Target, a TA system toxin of the CbtA family from Enterobacteriaceae: MTEEQHHWQTVAGVLLSRHYGLTLNDTDLCEEVCVITMQEAGLRPYEAINDLAEKFDLERIDVNDYQQLSPPISLAHELRVLRELASH

Starting antibody Fv (heavy chain H: and light chain L:, each numbered sequentially; target residues carry no prefix): VH: EVQLVESGGGLVQPGGSLRLSCAASGFTSRYYSDHWVRQAPGKGLEWVASIRVHNGNTYYADSVKGRFTISADTSKNTAYLQMNSLRAEDTAVYYCARRRLGKSKAYWGQGTLVTVSS VL: DIQMTQSPSSLSASVGDRVTITCRASQSILFEFAWYQQKPGKAPKLLIYSAAVLQSGVPSRFSGSRSGTDFTLTISSLQPEDFATYYCQQLDSLPTTFGQGTKVEIK

All structures here were modeled rather than measured, so every effect on binding is a prediction.

Introduced into CDR-L2, L:S50->L gave a lower predicted affinity. The serine had donated a hydrogen bond to D28, whereas the leucine could only rest against D28, E31 and V33. Placing a greasy side chain beside acidic groups probably cost more than the added contact returned. The bonds from H:R30 and H:Y31 to E59 also disappeared, although new ones formed to D57. The starting design remained the running best.

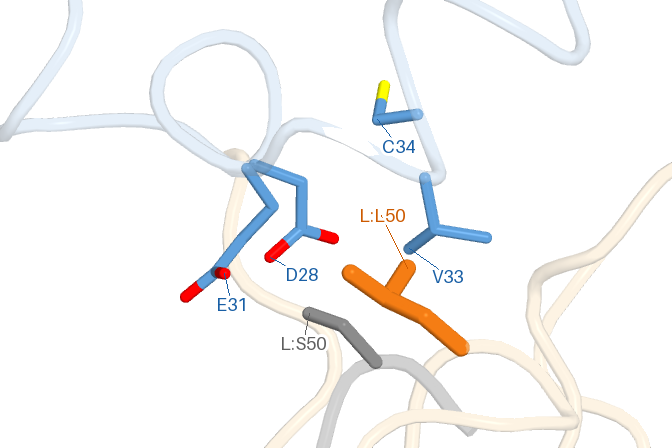
L:S50->L beside target D28, E31 and V33, with the old side chain in gray, the new one in orange and target residues in blue. Only one of the repeated predictions is pictured each time, with dashes for its possible hydrogen bonds; the text counts only contacts that most of the models share.

Introducing H:S104->R in CDR-H3 together with L:Y49->K in the framework brought a large decline in predicted binding. H:S104 had hydrogen-bonded to D28 through both backbone and side chain, and L:Y49 had lain against E31 and bonded to it. Positive charges might seem suited to these acids, but the variant could not be placed reliably on the target, so its contacts are unknown. The long side chains may not have fitted, and either mutation could have been responsible. Neither was kept.

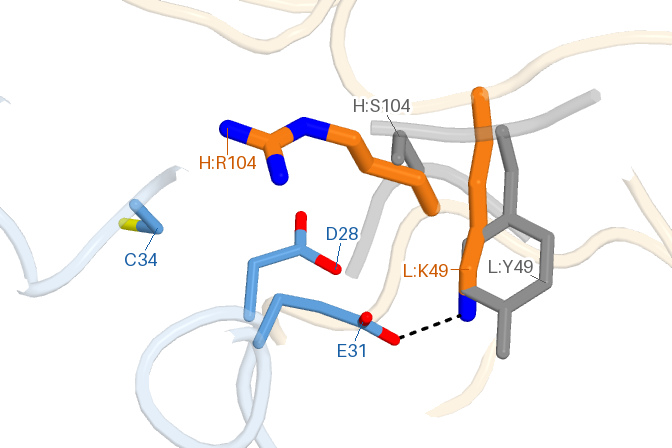
H:S104->R and L:Y49->K, shown with target D28, E31 and C34.

The bottom line on H:Y31->I in CDR-H1 with L:F31->L in CDR-L1 was poorer predicted binding. H:Y31 had touched L22 and L58 and bonded to the E59 backbone, but isoleucine reached only L22. L:F31 had covered D28, C34, T37 and M38, of which leucine retained C34 and T37. Several heavy-chain bonds to D57 and E59 went as well. Both smaller side chains covered less of the target, which may explain the decline, and the pair was dropped.

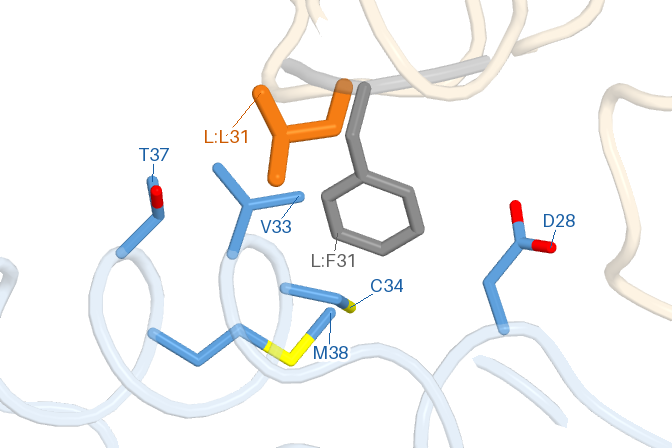
L:F31->L near target D28, C34, T37 and M38.

Introduced alone, L:F31->P lowered the predicted affinity and was discarded. Like leucine, proline held C34 and T37 but missed D28 and M38. Its neighbor L:L30 picked up M38, apparently without making up the difference. This helical surface seemed to favor the broad face of phenylalanine, though proline could also have strained the loop.

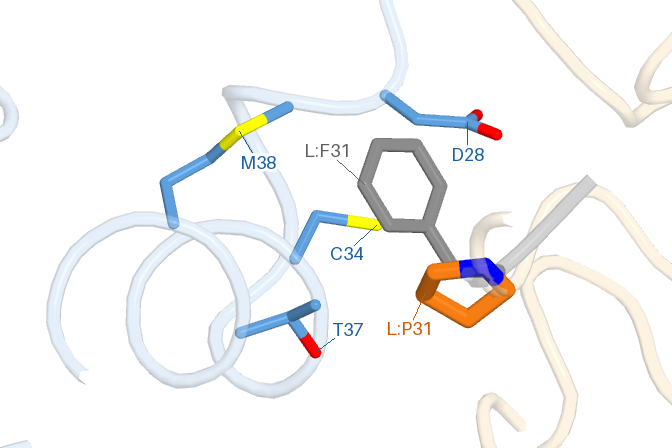
L:F31->P with target D28, C34, T37 and M38.

Introducing H:Y31->F produced no real shift in predicted binding. Phenylalanine stayed against L22, but without the hydroxyl it lost the bond to the E59 backbone, and it also left L58. The H:R30 salt bridge to E59 and the H:N55 bond to D57 vanished, while H:R100 gained a bond to the N25 backbone. The links to E59 therefore looked dispensable. The running best kept its tyrosine.

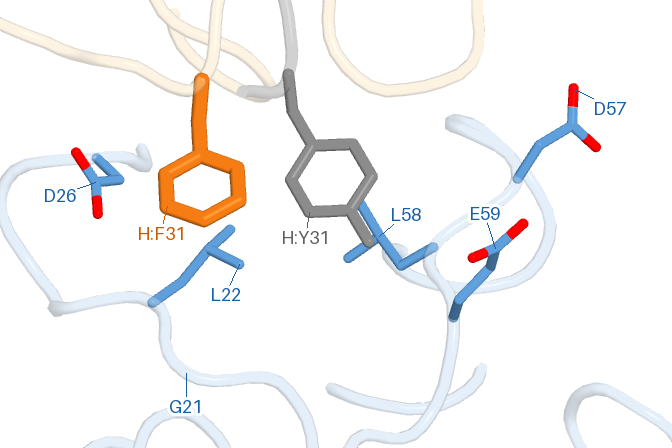
H:Y31->F near target L22, L58 and E59.

For H:G102->Y in CDR-H3 with L:V53->G in CDR-L2, the bottom line was weaker predicted binding. Tyrosine preserved the glycine's backbone hydrogen bond with D28, added contacts with T27, M38, L52 and F56, and bonded to D51. Meanwhile, removing the valine gave up its contact with E31 and left only a graze of V33. Heavy-chain bonds to E59 and the D57 backbone were lost too. The ring may have been too bulky, or the valine may have been missed; this variant could not separate the two, and neither mutation was retained.

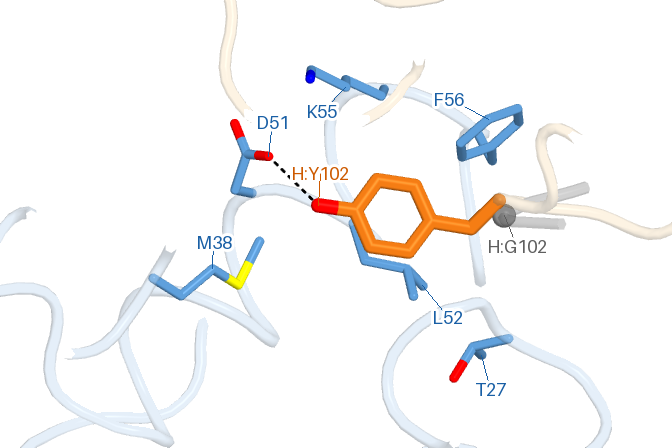
H:G102->Y among target T27, M38, D51, L52 and F56.

Introduced into CDR-L1, L:E32->Y gave an improved predicted affinity. The glutamate had formed a salt bridge with K55. Tyrosine instead lay against L52, K55 and F56 and hydrogen-bonded to D51, while CDR-H2 gained contacts with D57 and E59. An aromatic ring can cover both hydrophobic residues and the aliphatic stem of a lysine, which was probably worth more than the charge pair. This variant became the running best.

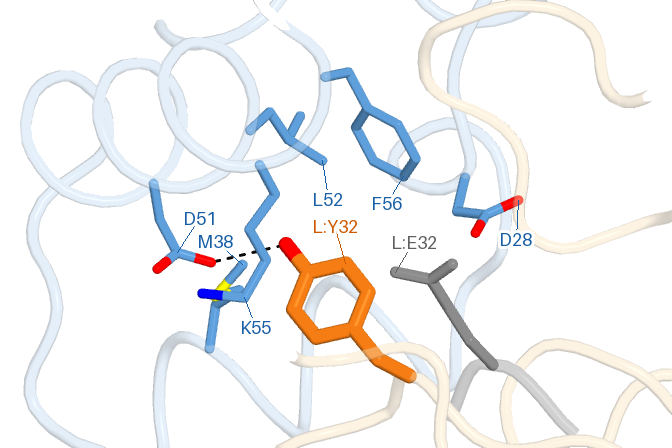
L:E32->Y with target D51, L52, K55 and F56.

Introducing H:L101->Q in CDR-H3 along with L:Y32->G led to a steep decline in predicted binding. Glutamine still touched F56 and L58, as the leucine had, but brought a polar amide to that hydrophobic surface. Glycine gave up all of the tyrosine's contacts, and L:L30 shifted from T37 to K55. Losing the ring was a likely cause, although the glutamine may have contributed. Both mutations were dropped.

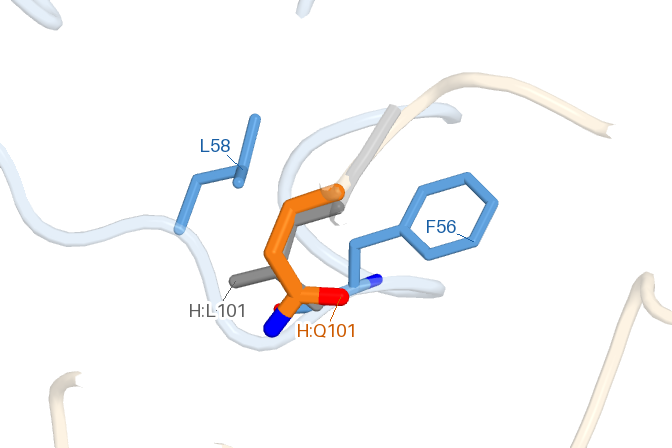
H:L101->Q next to target F56 and L58.

The bottom line on H:L101->V was that predicted binding was essentially unaffected. Valine reached F56 and L58 just as leucine did, suggesting that a shorter hydrophobic side chain sufficed here. Leucine stayed in the running best.

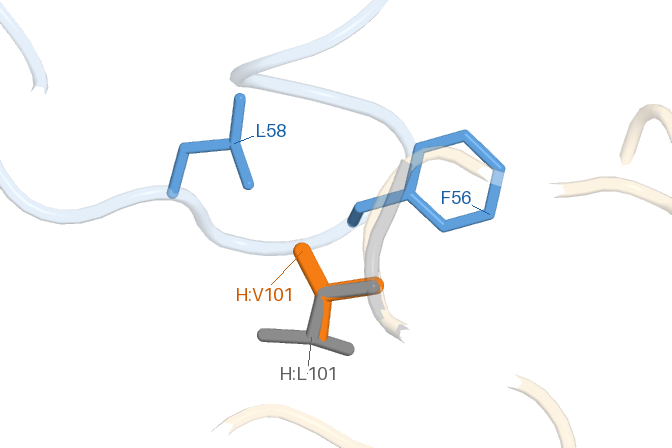
H:L101->V next to target F56 and L58.

Introduced together, H:G102->L and the CDR-L3 mutation L:L94->P raised the predicted affinity. Leucine kept the backbone bond with D28 and filled space that glycine had left empty among L22, T27, L52, F56 and L58. H:H54 gained a bond to the F56 backbone, though CDR-H2 lost some contact with D57 and E59. Neither leucine nor proline at L:94 touched the target consistently. Filling the hydrophobic pocket was the more obvious explanation, but an effect of proline on loop shape could not be excluded. Both mutations were carried into the new running best.

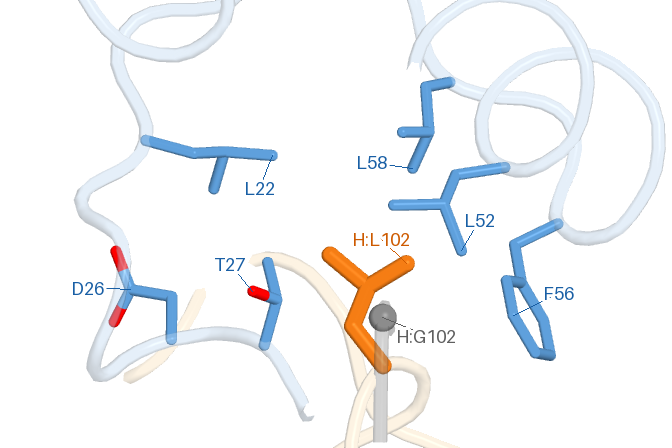
H:G102->L among target L22, T27, L52, F56 and L58.

Introducing H:S104->T left predicted binding about where it was. Threonine preserved the backbone and side-chain bonds to D28 and added some nonpolar contact with it, while the H:R100 salt bridge to D26 was lost. Either small hydroxyl residue appeared to suit this spot, and serine was retained.

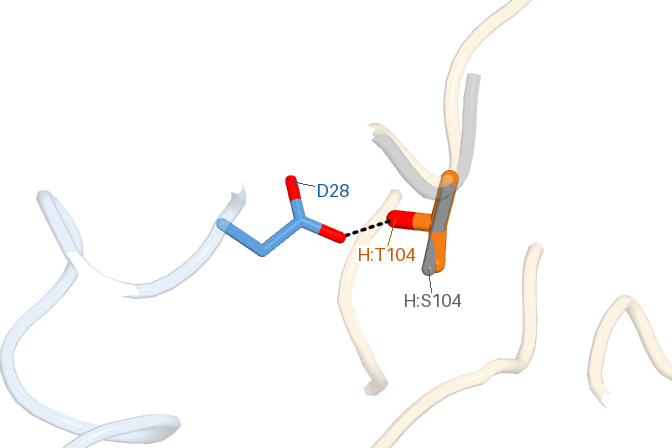
H:S104->T beside target D28.

For H:Y59->S in CDR-H2, the bottom line was no appreciable change in predicted binding. The tyrosine had only brushed D57, and serine made no lasting contact, so there was probably little to lose. The mutation was not adopted.

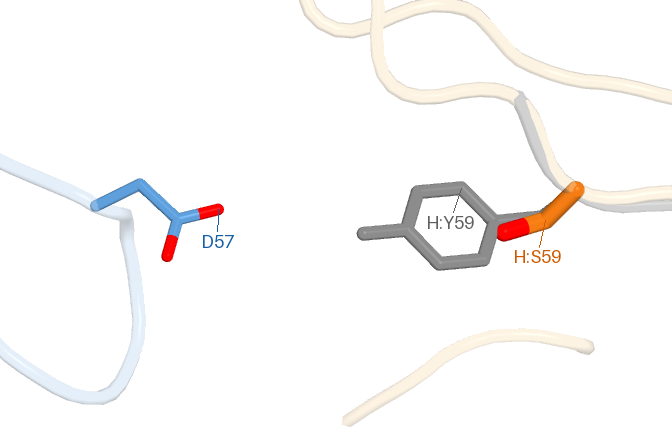
H:Y59->S near target D57.

Introduced into the running best, H:L102->F compromised the predicted affinity. Phenylalanine kept the backbone bond with D28 and still touched L22, T27, F56 and L58, but it traded hydrophobic L52 for acidic D26. H:H54 also lost its bond to the F56 backbone. The pocket seemed to fit a branched aliphatic side chain better than a flat ring, which was consistent with the earlier tyrosine variant. Leucine stayed.

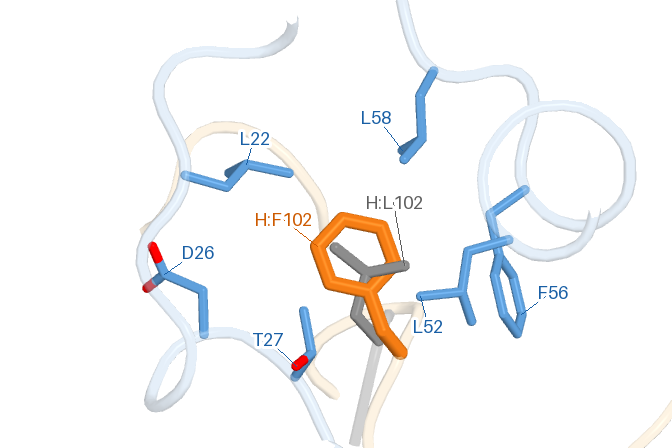
H:L102->F with target L22, D26, T27, L52, F56 and L58.

Introducing H:R100->L in CDR-H3 caused little shift in predicted binding. The arginine's salt bridge with D26 disappeared, leucine found no stable partner, and L:Y49 lost its bond to E31. As with the threonine variant, the D26 bridge seemed to add little, perhaps because water competed for both charges. The running best was unchanged.

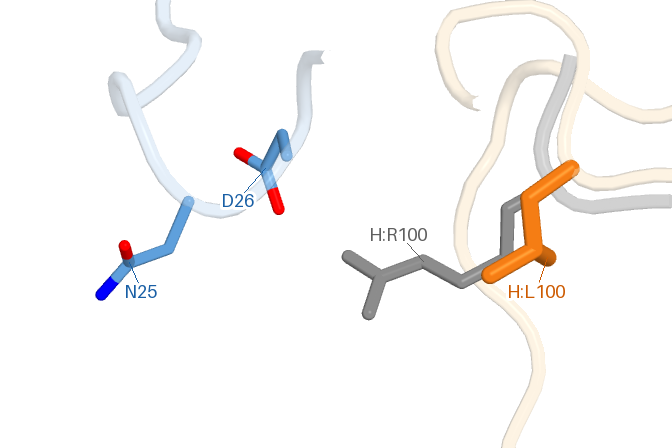
H:R100->L near target N25 and D26.

The bottom line on L:D92->N in CDR-L3 was similar predicted binding. Asparagine kept the backbone bond to K55 and replaced the salt bridge with a neutral hydrogen bond, so the negative charge appeared unnecessary. The mutation was not carried forward.

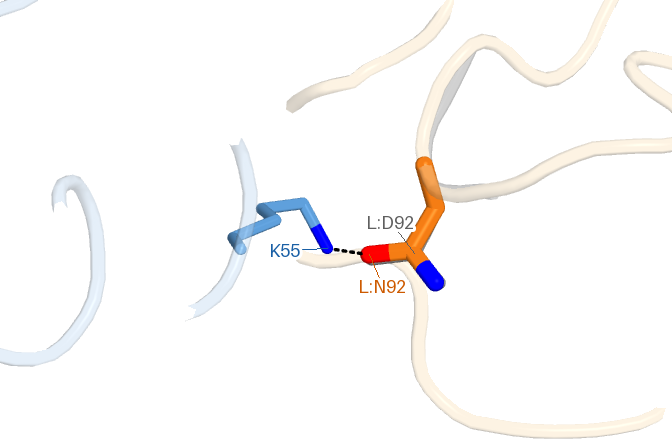
L:D92->N beside target K55.

The best design overall carried L:E32->Y, H:G102->L and L:L94->P, and was predicted to bind far better than the start, with a confidently modeled interface: VH: EVQLVESGGGLVQPGGSLRLSCAASGFTSRYYSDHWVRQAPGKGLEWVASIRVHNGNTYYADSVKGRFTISADTSKNTAYLQMNSLRAEDTAVYYCARRRLLKSKAYWGQGTLVTVSS VL: DIQMTQSPSSLSASVGDRVTITCRASQSILFYFAWYQQKPGKAPKLLIYSAAVLQSGVPSRFSGSRSGTDFTLTISSLQPEDFATYYCQQLDSPPTTFGQGTKVEIK

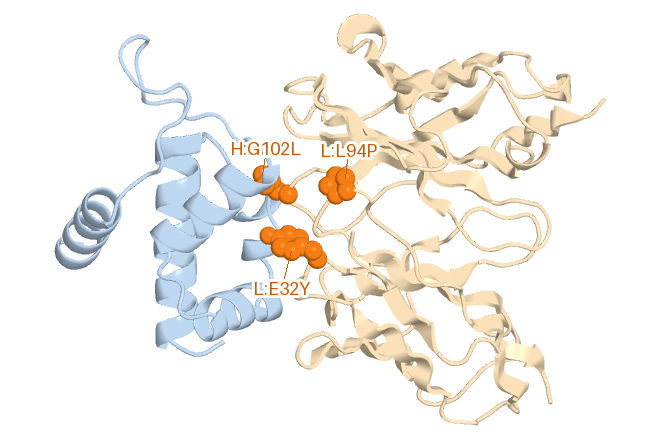
The final complex, with the target in pale blue, the binder in pale orange and side chains that differ from the start as orange spheres.

Taken together, the predictions favored covering the target's hydrophobic surface with side chains of matching shape. That meant leucine at H:102 in the pocket formed by L22, T27, L52, F56 and L58, tyrosine at L:32 against K55 and F56, and phenylalanine at L:31 across C34, T37 and M38. Leucine or valine served at H:101 beside F56. D28 was best met by backbone bonds from CDR-H3 and by small hydroxyl residues, namely serine at L:50 and serine or threonine at H:104. CDR-H2 supplied polar contacts around D57, while the salt bridges to D26, K55 and E59 each appeared replaceable or expendable.

The predictions argued against a ring at H:102, a smaller residue at L:31 and a hydrophobic one at L:50. They also disfavored glycine at L:32 combined with glutamine at H:101, and long basic side chains placed at H:104 and L:49 together.